The target is a dinitrogenase iron-molybdenum cofactor biosynthesis domain-containing protein from Oceanospirillales.

Target sequence: MKIAVASRDGISVAGRISKCKSWIVFQSGAAGSGLVDQQQIKLVEMIVLPREQVLQYYQDDMPHPLAECDAVIGASADENLVNMIALRGINAVLTAETDPVKAVAGYLSQ

Starting binder: SNFFSSEYSLDYLKYQVIRKYGRRFKKDKKGDMEEVAKEAFKELKKIVKQNGSKYSLEDVDYEEFRELAIKMFSMIRYNEDD

Structure prediction before any mutation:
Amino acid sequence: MKIAVASRDGISVAGRISKCKSWIVFQSGAAGSGLVDQQQIKLVEMIVLPREQVLQYYQDDMPHPLAECDAVIGASADENLVNMIALRGINAVLTAETDPVKAVAGYLSQ
Amino acid sequence: SNFFSSEYSLDYLKYQVIRKYGRRFKKDKKGDMEEVAKEAFKELKKIVKQNGSKYSLEDVDYEEFRELAIKMFSMIRYNEDD
């Protein structure tokens, strides 16, 4: 399972994900185990999106780097954006958590 | 209060060490990224050695660690979204 977290510095969860270039991709290694905690979450990749792939500019005519993720997490997002990516099977999650790993762990514990 | 047990996976430990040094780098964005990454790796190796029953130095690769660290530090230095 891959989960992307918006983050401008790799340290804190970012808001306004429609405008965000920078993303941390995590992978959970415990698919099917039923228990997921922060310690099983692996940093896989950090992405800086080119402008045409920033979500507010993205055209539906090409694959998106975040399309392989099961969810995207941020502090805030435009409702229209959340609805648009949900049609593509990507779950957009808003969080008050500022720690990217804790945000992923919280999502996986739902 | 008890401090954390050494229950961290190696991958989680790597991220926490990189993040610690990212916070330091954020205070002085003109710092030498390579030098900070080397310092962070030295701390990772120290923790791995001190917890040899759980971790192996064979599983710790500098180039992989450096690549992730430099990417975070670059995001901190050059991110214009703010």

All structures here are computed, so every effect on binding is a prediction rather than a measurement.

Is D81A predicted to be good or bad for binding? Each mutant is compared with the template, the best design so far, which for now is the starting binder. Its Asp81, in the C-terminal loop, only grazes the target's Arg8 and Lys21.

Prediction: Very bad. The mutant has no reliable binding pose. A negative charge may help near these basic residues, though such faint contacts hardly explain so large a loss.

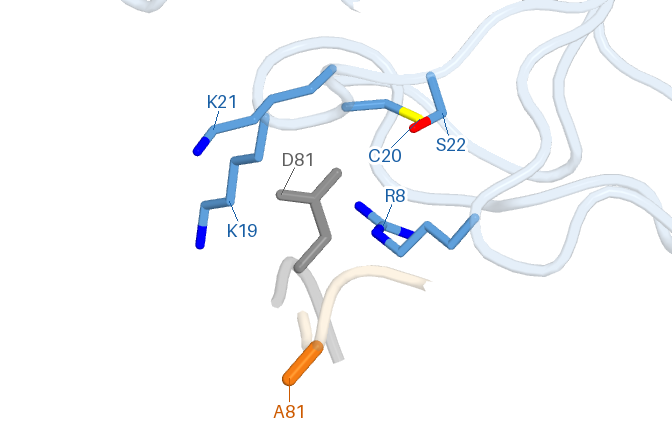
D81A near the target's Arg8, Lys19 and Lys21, with the old side chain gray, the new one orange and target residues blue. In every panel, a dashed line is a polar contact in that particular model; the description keeps to bonds found in a majority of the models.

What does D11R do to the modelled affinity? Asp11, in the binder's first helix, rests against the target's Lys42.

Prediction: It lowers it. Arginine hardly reaches Lys42, probably because two positive charges now repel.

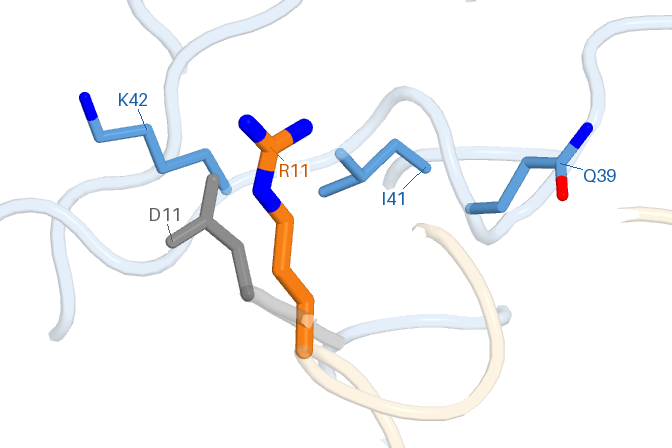
D11R with the target's Gln39, Ile41 and Lys42.

How does S9P affect the computed favourability of binding? Ser9, in the loop before the binder's first helix, hydrogen-bonds to the backbone of the target's Gln39.

Prediction: It goes up, and S9P joins the template. Proline gives up the hydrogen bond and lies against Gln39 and Gln40. Its ring may both fit this surface and stiffen the loop.

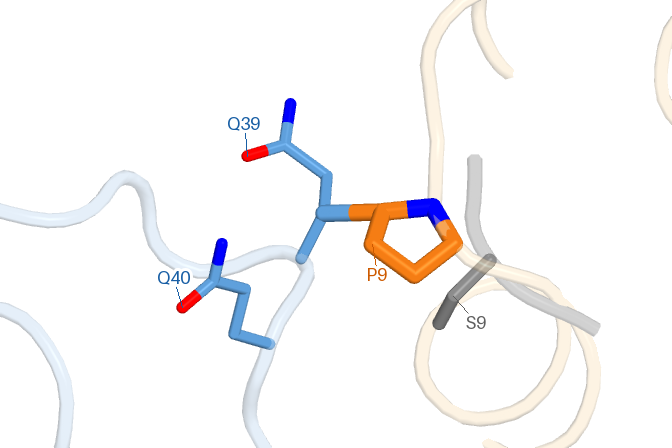
S9P with the target's Gln39 and Gln40.

Which way does the predicted affinity move with K71M? Lys71, in the binder's third helix, leans on the target's Met46.

Prediction: Downward. Methionine keeps that contact, but two salt bridges disappear elsewhere, from binder Glu80 to target Lys21 and from binder Asp82 to target Arg8. Removing the charge may subtly shift how the binder sits.

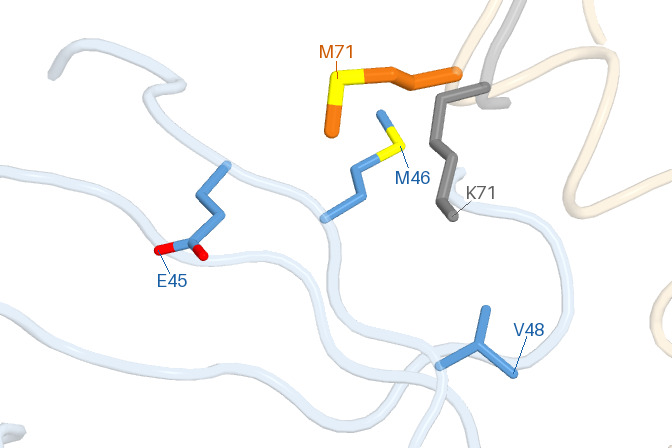
K71M with the target's Glu45, Met46 and Val48.

What binding outcome is expected for Y15M? Tyr15, in the binder's first helix, packs against the target's Phe26, Leu43 and Val101 and hydrogen-bonds to the backbone of Gly10.

Prediction: Likely much weaker than the template, with no dependable pose. Methionine is hydrophobic, but it lacks both the broad ring and the hydroxyl that seem to anchor tyrosine here.

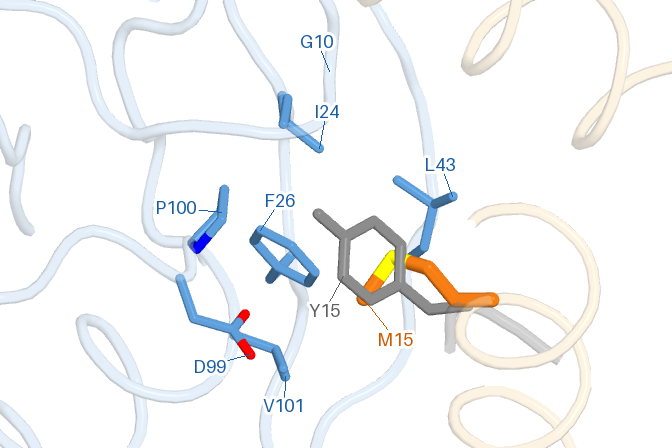
Y15M laid onto the template's pose, with the target's Gly10, Phe26, Leu43 and Val101.

Does P9V help or hurt predicted binding? The binder's Pro9 sits against the target's Gln39 and Gln40.

Prediction: It hurts badly, leaving the complex uncertain. Valine offers neither serine's hydrogen bond nor proline's backbone restraint, which suggests that a small hydrophobic side chain is not enough.

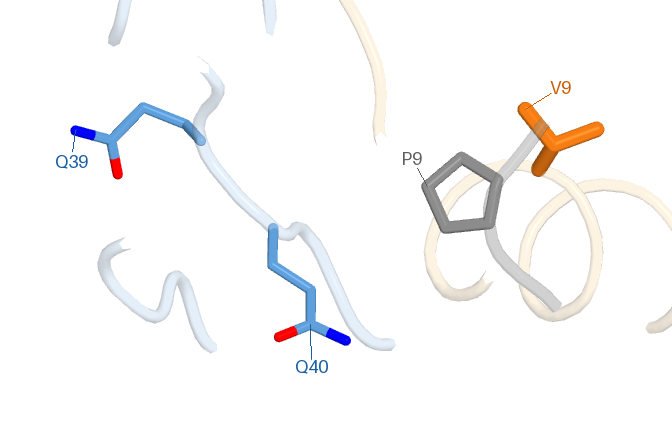
P9V with the target's Gln39 and Gln40.

What happens to the computed affinity with I76F? Ile76, in the binder's third helix, touches Asp9 in a target loop.

Prediction: It falls sharply, and no convincing pose emerges. The larger, rigid ring may not fit where helix and loop meet.

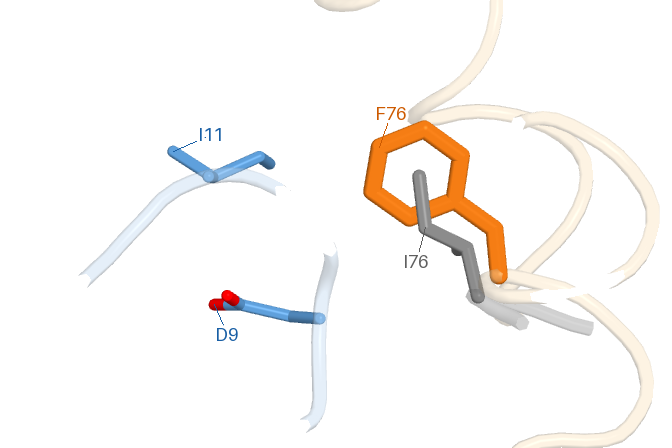
I76F with the target's Asp9 and Ile11.

How does the modelled favourability of binding respond to E80W? Glu80, in the binder's C-terminal loop, forms a salt bridge with the target's Lys21.

Prediction: It goes down steeply, and the binder cannot be placed with confidence. Tryptophan removes the charge and brings a bulky ring to a polar patch, either of which could contribute.

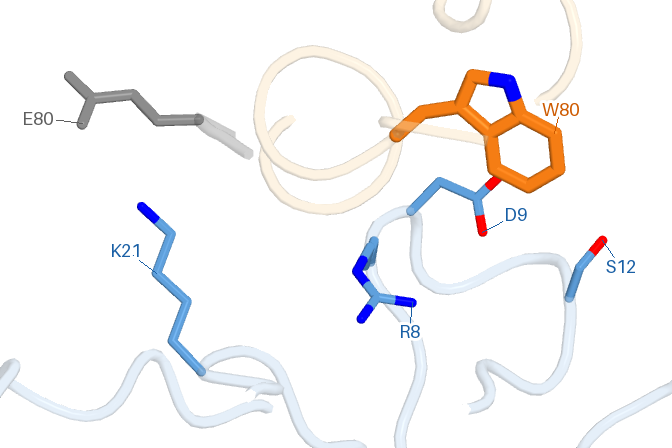
E80W laid onto the template's pose, with the target's Arg8, Asp9, Ser12 and Lys21.

In which direction does R19K take the expected affinity? Arg19, in the binder's first helix, packs against the target's Ile11 and Asp99, hydrogen-bonding to the backbone of the former and forming a salt bridge with the latter.

Prediction: Far downward, with no trustworthy pose. Lysine keeps the charge, but it probably cannot engage both partners as arginine's wide guanidinium group does.

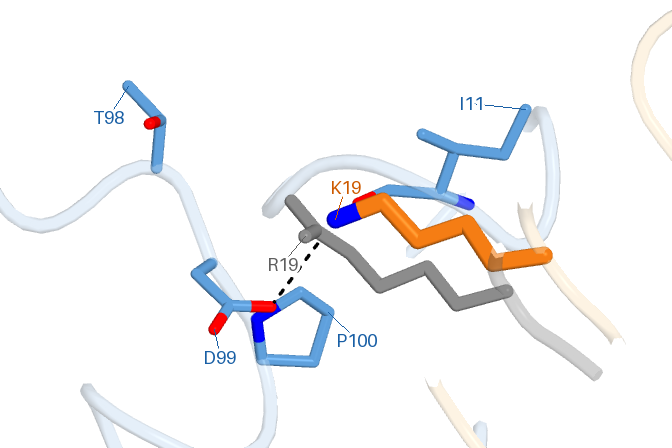
R19K with the target's Ile11, Thr98, Asp99 and Pro100.

How is D82N expected to bind relative to the template? Asp82, the binder's last residue, forms a salt bridge with the target's Arg8 and also touches Lys19 and Cys20.

Prediction: Likely weaker. Asparagine only brushes Arg8. Elsewhere, binder Met75 trades the target's Asp9 for Ser22, binder Asp81 settles against Lys21, and binder Tyr15 leaves Phe26. Since asparagine is nearly the same shape as aspartate, the missing charge is the probable cause.

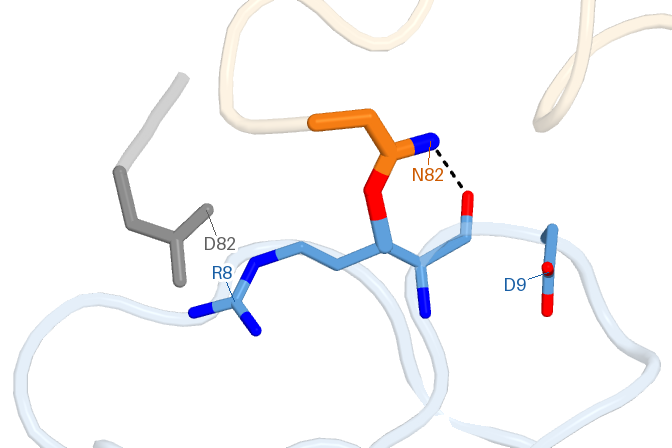
D82N with the target's Arg8 and Asp9, the old binder laid onto the new pose.

Is K71L good or bad for modelled binding? The template still has Lys71 against the target's Met46.

Prediction: Very bad. Leucine also touches Met46, while binder Tyr15 gains the target's Ile24 and binder Met75 loses Asp9. These small shifts do not explain the size of the drop, but with two hydrophobic replacements now faring worse, lysine's charged tip seems to matter.

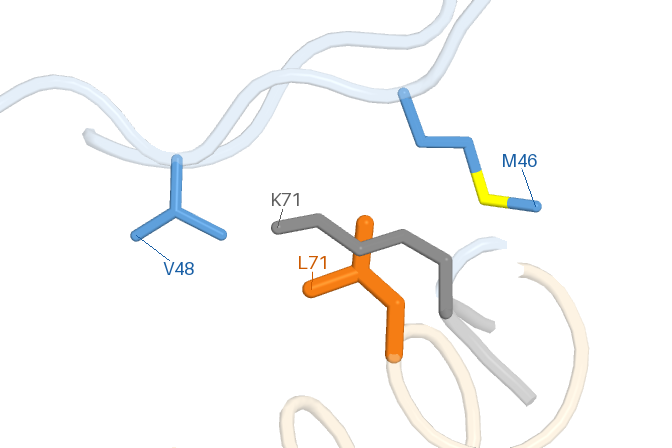
K71L with the target's Met46 and Val48.

What does M72G do to the predicted affinity? Met72, in the binder's third helix, packs against the target's Gly10 and Met46.

Prediction: It lowers it greatly, and the pose becomes unreliable. Glycine likely leaves a gap at the interface and may also loosen the helix.

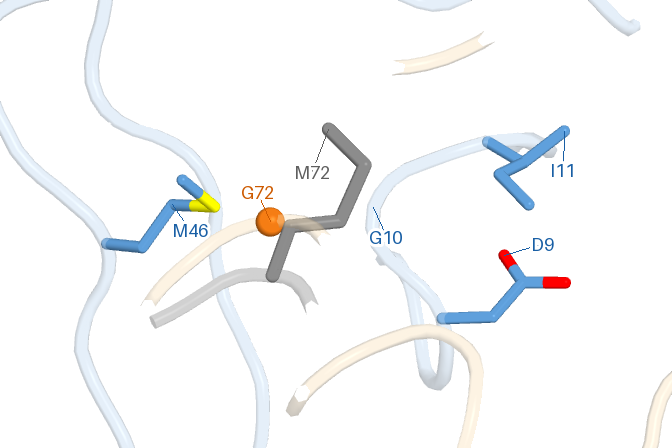
M72G laid onto the template's pose, with the target's Asp9, Gly10, Ile11 and Met46.

How is the computed favourability of binding affected by Q16L? Gln16, in the binder's first helix, makes only glancing contact with the target's Asp99 and Val101.

Prediction: It goes down a long way, with no credible pose. The old contacts say little about why, though a nonpolar side chain may be a poor neighbour for the charged Asp99.

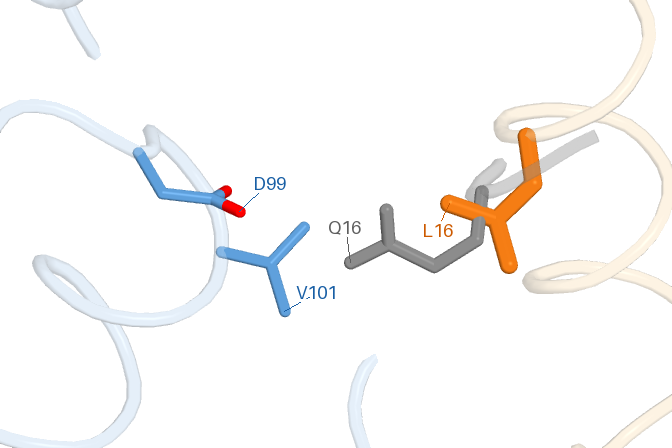
Q16L with the target's Asp99 and Val101.

Where does the modelled affinity go with K26R? Lys26, in the binder's first helix, forms a salt bridge with the target's Asp9.

Prediction: Downward. Arginine keeps this bridge, but the one between binder Glu80 and target Lys21 is lost. The larger charged group may nudge the binder, although the contacts give no clear cause.

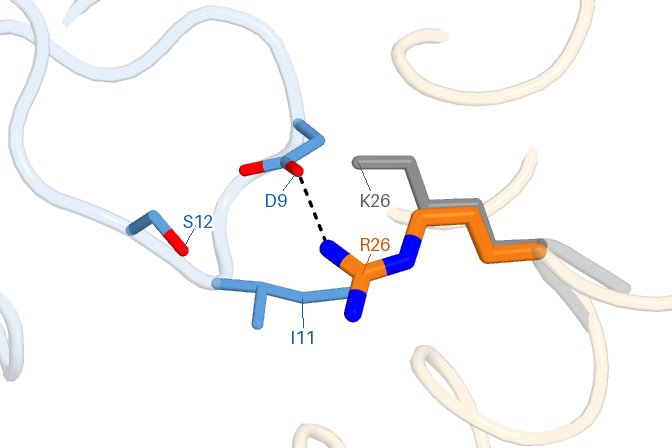
K26R with the target's Asp9, Ile11 and Ser12.

What is the expected binding outcome of Y12L? In the template, Tyr12 of the binder's first helix packs against the target's Val101.

Prediction: Likely much stronger, and Y12L joins the template. Leucine contacts Phe26 and Ile41 as well as Val101, while binder Tyr15 moves off Phe26 and onto Ile24 and Met46. The compact side chain seems to nestle better into this hydrophobic patch. The bridge from binder Glu80 to target Lys21 disappears here too, so its loss alone probably does not account for the earlier setbacks.

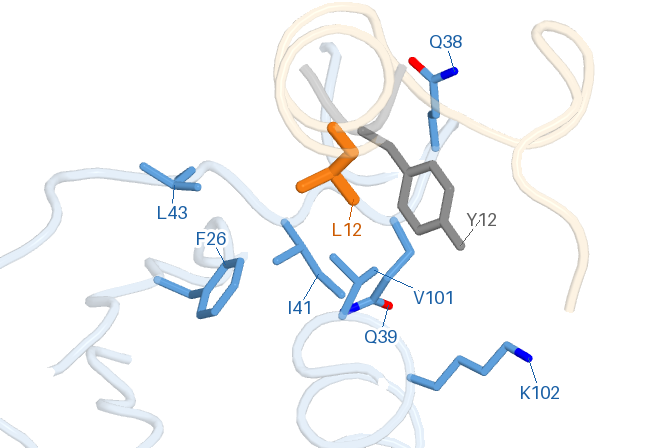
Y12L with the target's Phe26, Ile41, Leu43 and Val101.

Is V36L predicted to be good or bad for binding? Val36, in the binder's second helix, makes no lasting contact with the target.

Prediction: Neither, as it fares about the same, and the template keeps valine. Leucine also stays clear of the target, which probably explains why it matters so little.

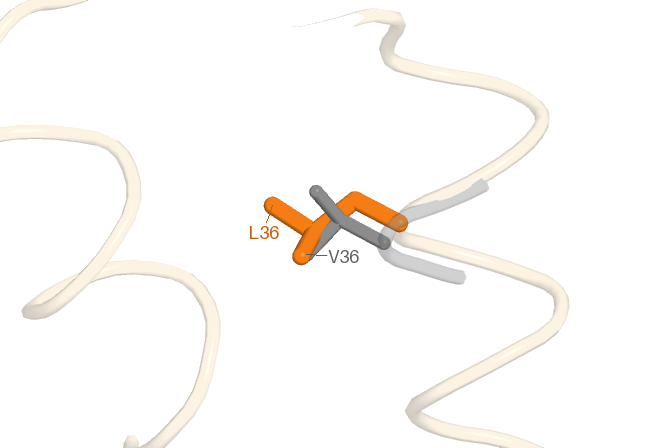
V36L, with no target residue close enough to be drawn.

The best design overall is S9P+Y12L, predicted to bind far better than the starting binder and with a confidently modelled interface.

Final binder: SNFFSSEYPLDLLKYQVIRKYGRRFKKDKKGDMEEVAKEAFKELKKIVKQNGSKYSLEDVDYEEFRELAIKMFSMIRYNEDD

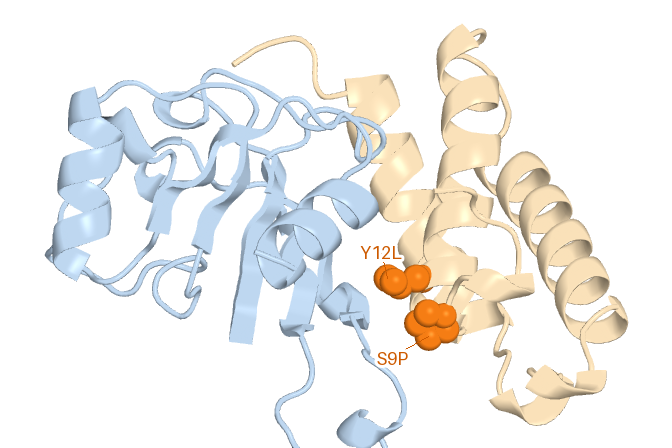
The final complex, with the target pale blue, the binder pale orange and the side chains that differ from the start as orange spheres.

The predictions favor a binder that fills the target's hydrophobic patch and matches the charges around it. In the binder's first helix, that means a compact Leu12 against Phe26, Ile41 and Val101, and Tyr15 spanning Ile24, Leu43, Met46 and Val101 while bonding to the Gly10 backbone. Arg19 links the target's Ile11 and Asp99, and a polar Gln16 also hydrogen-bonds to Asp99 in the final model. Proline is preferred at binder position 9, just before this helix.

In the third helix, the models favor Met72 against the target's Gly10 and Met46, Ile76 against Asp9 and Ile11, and lysine at 71 beside Met46. Binder Leu68 and Met75 also cover Met46, and Asn79 hydrogen-bonds to Arg8 and Ser22, though these three go untested. Around the edge, the preferred pairings are binder Lys26 with target Asp9, binder Asp11 near Lys42, and an acidic tail at 80 to 82, with Asp82 bridging to Arg8.

The predictions argue against neutralizing that tail, placing a positive charge at 11, or putting hydrophobic side chains at 16 or 71. They also disfavor losing the ring at 15, removing the side chain at 72 and adding bulk at 76. Even exchanging lysine and arginine is predicted to weaken binding at 19 and 26, so side-chain shape appears to count along with charge.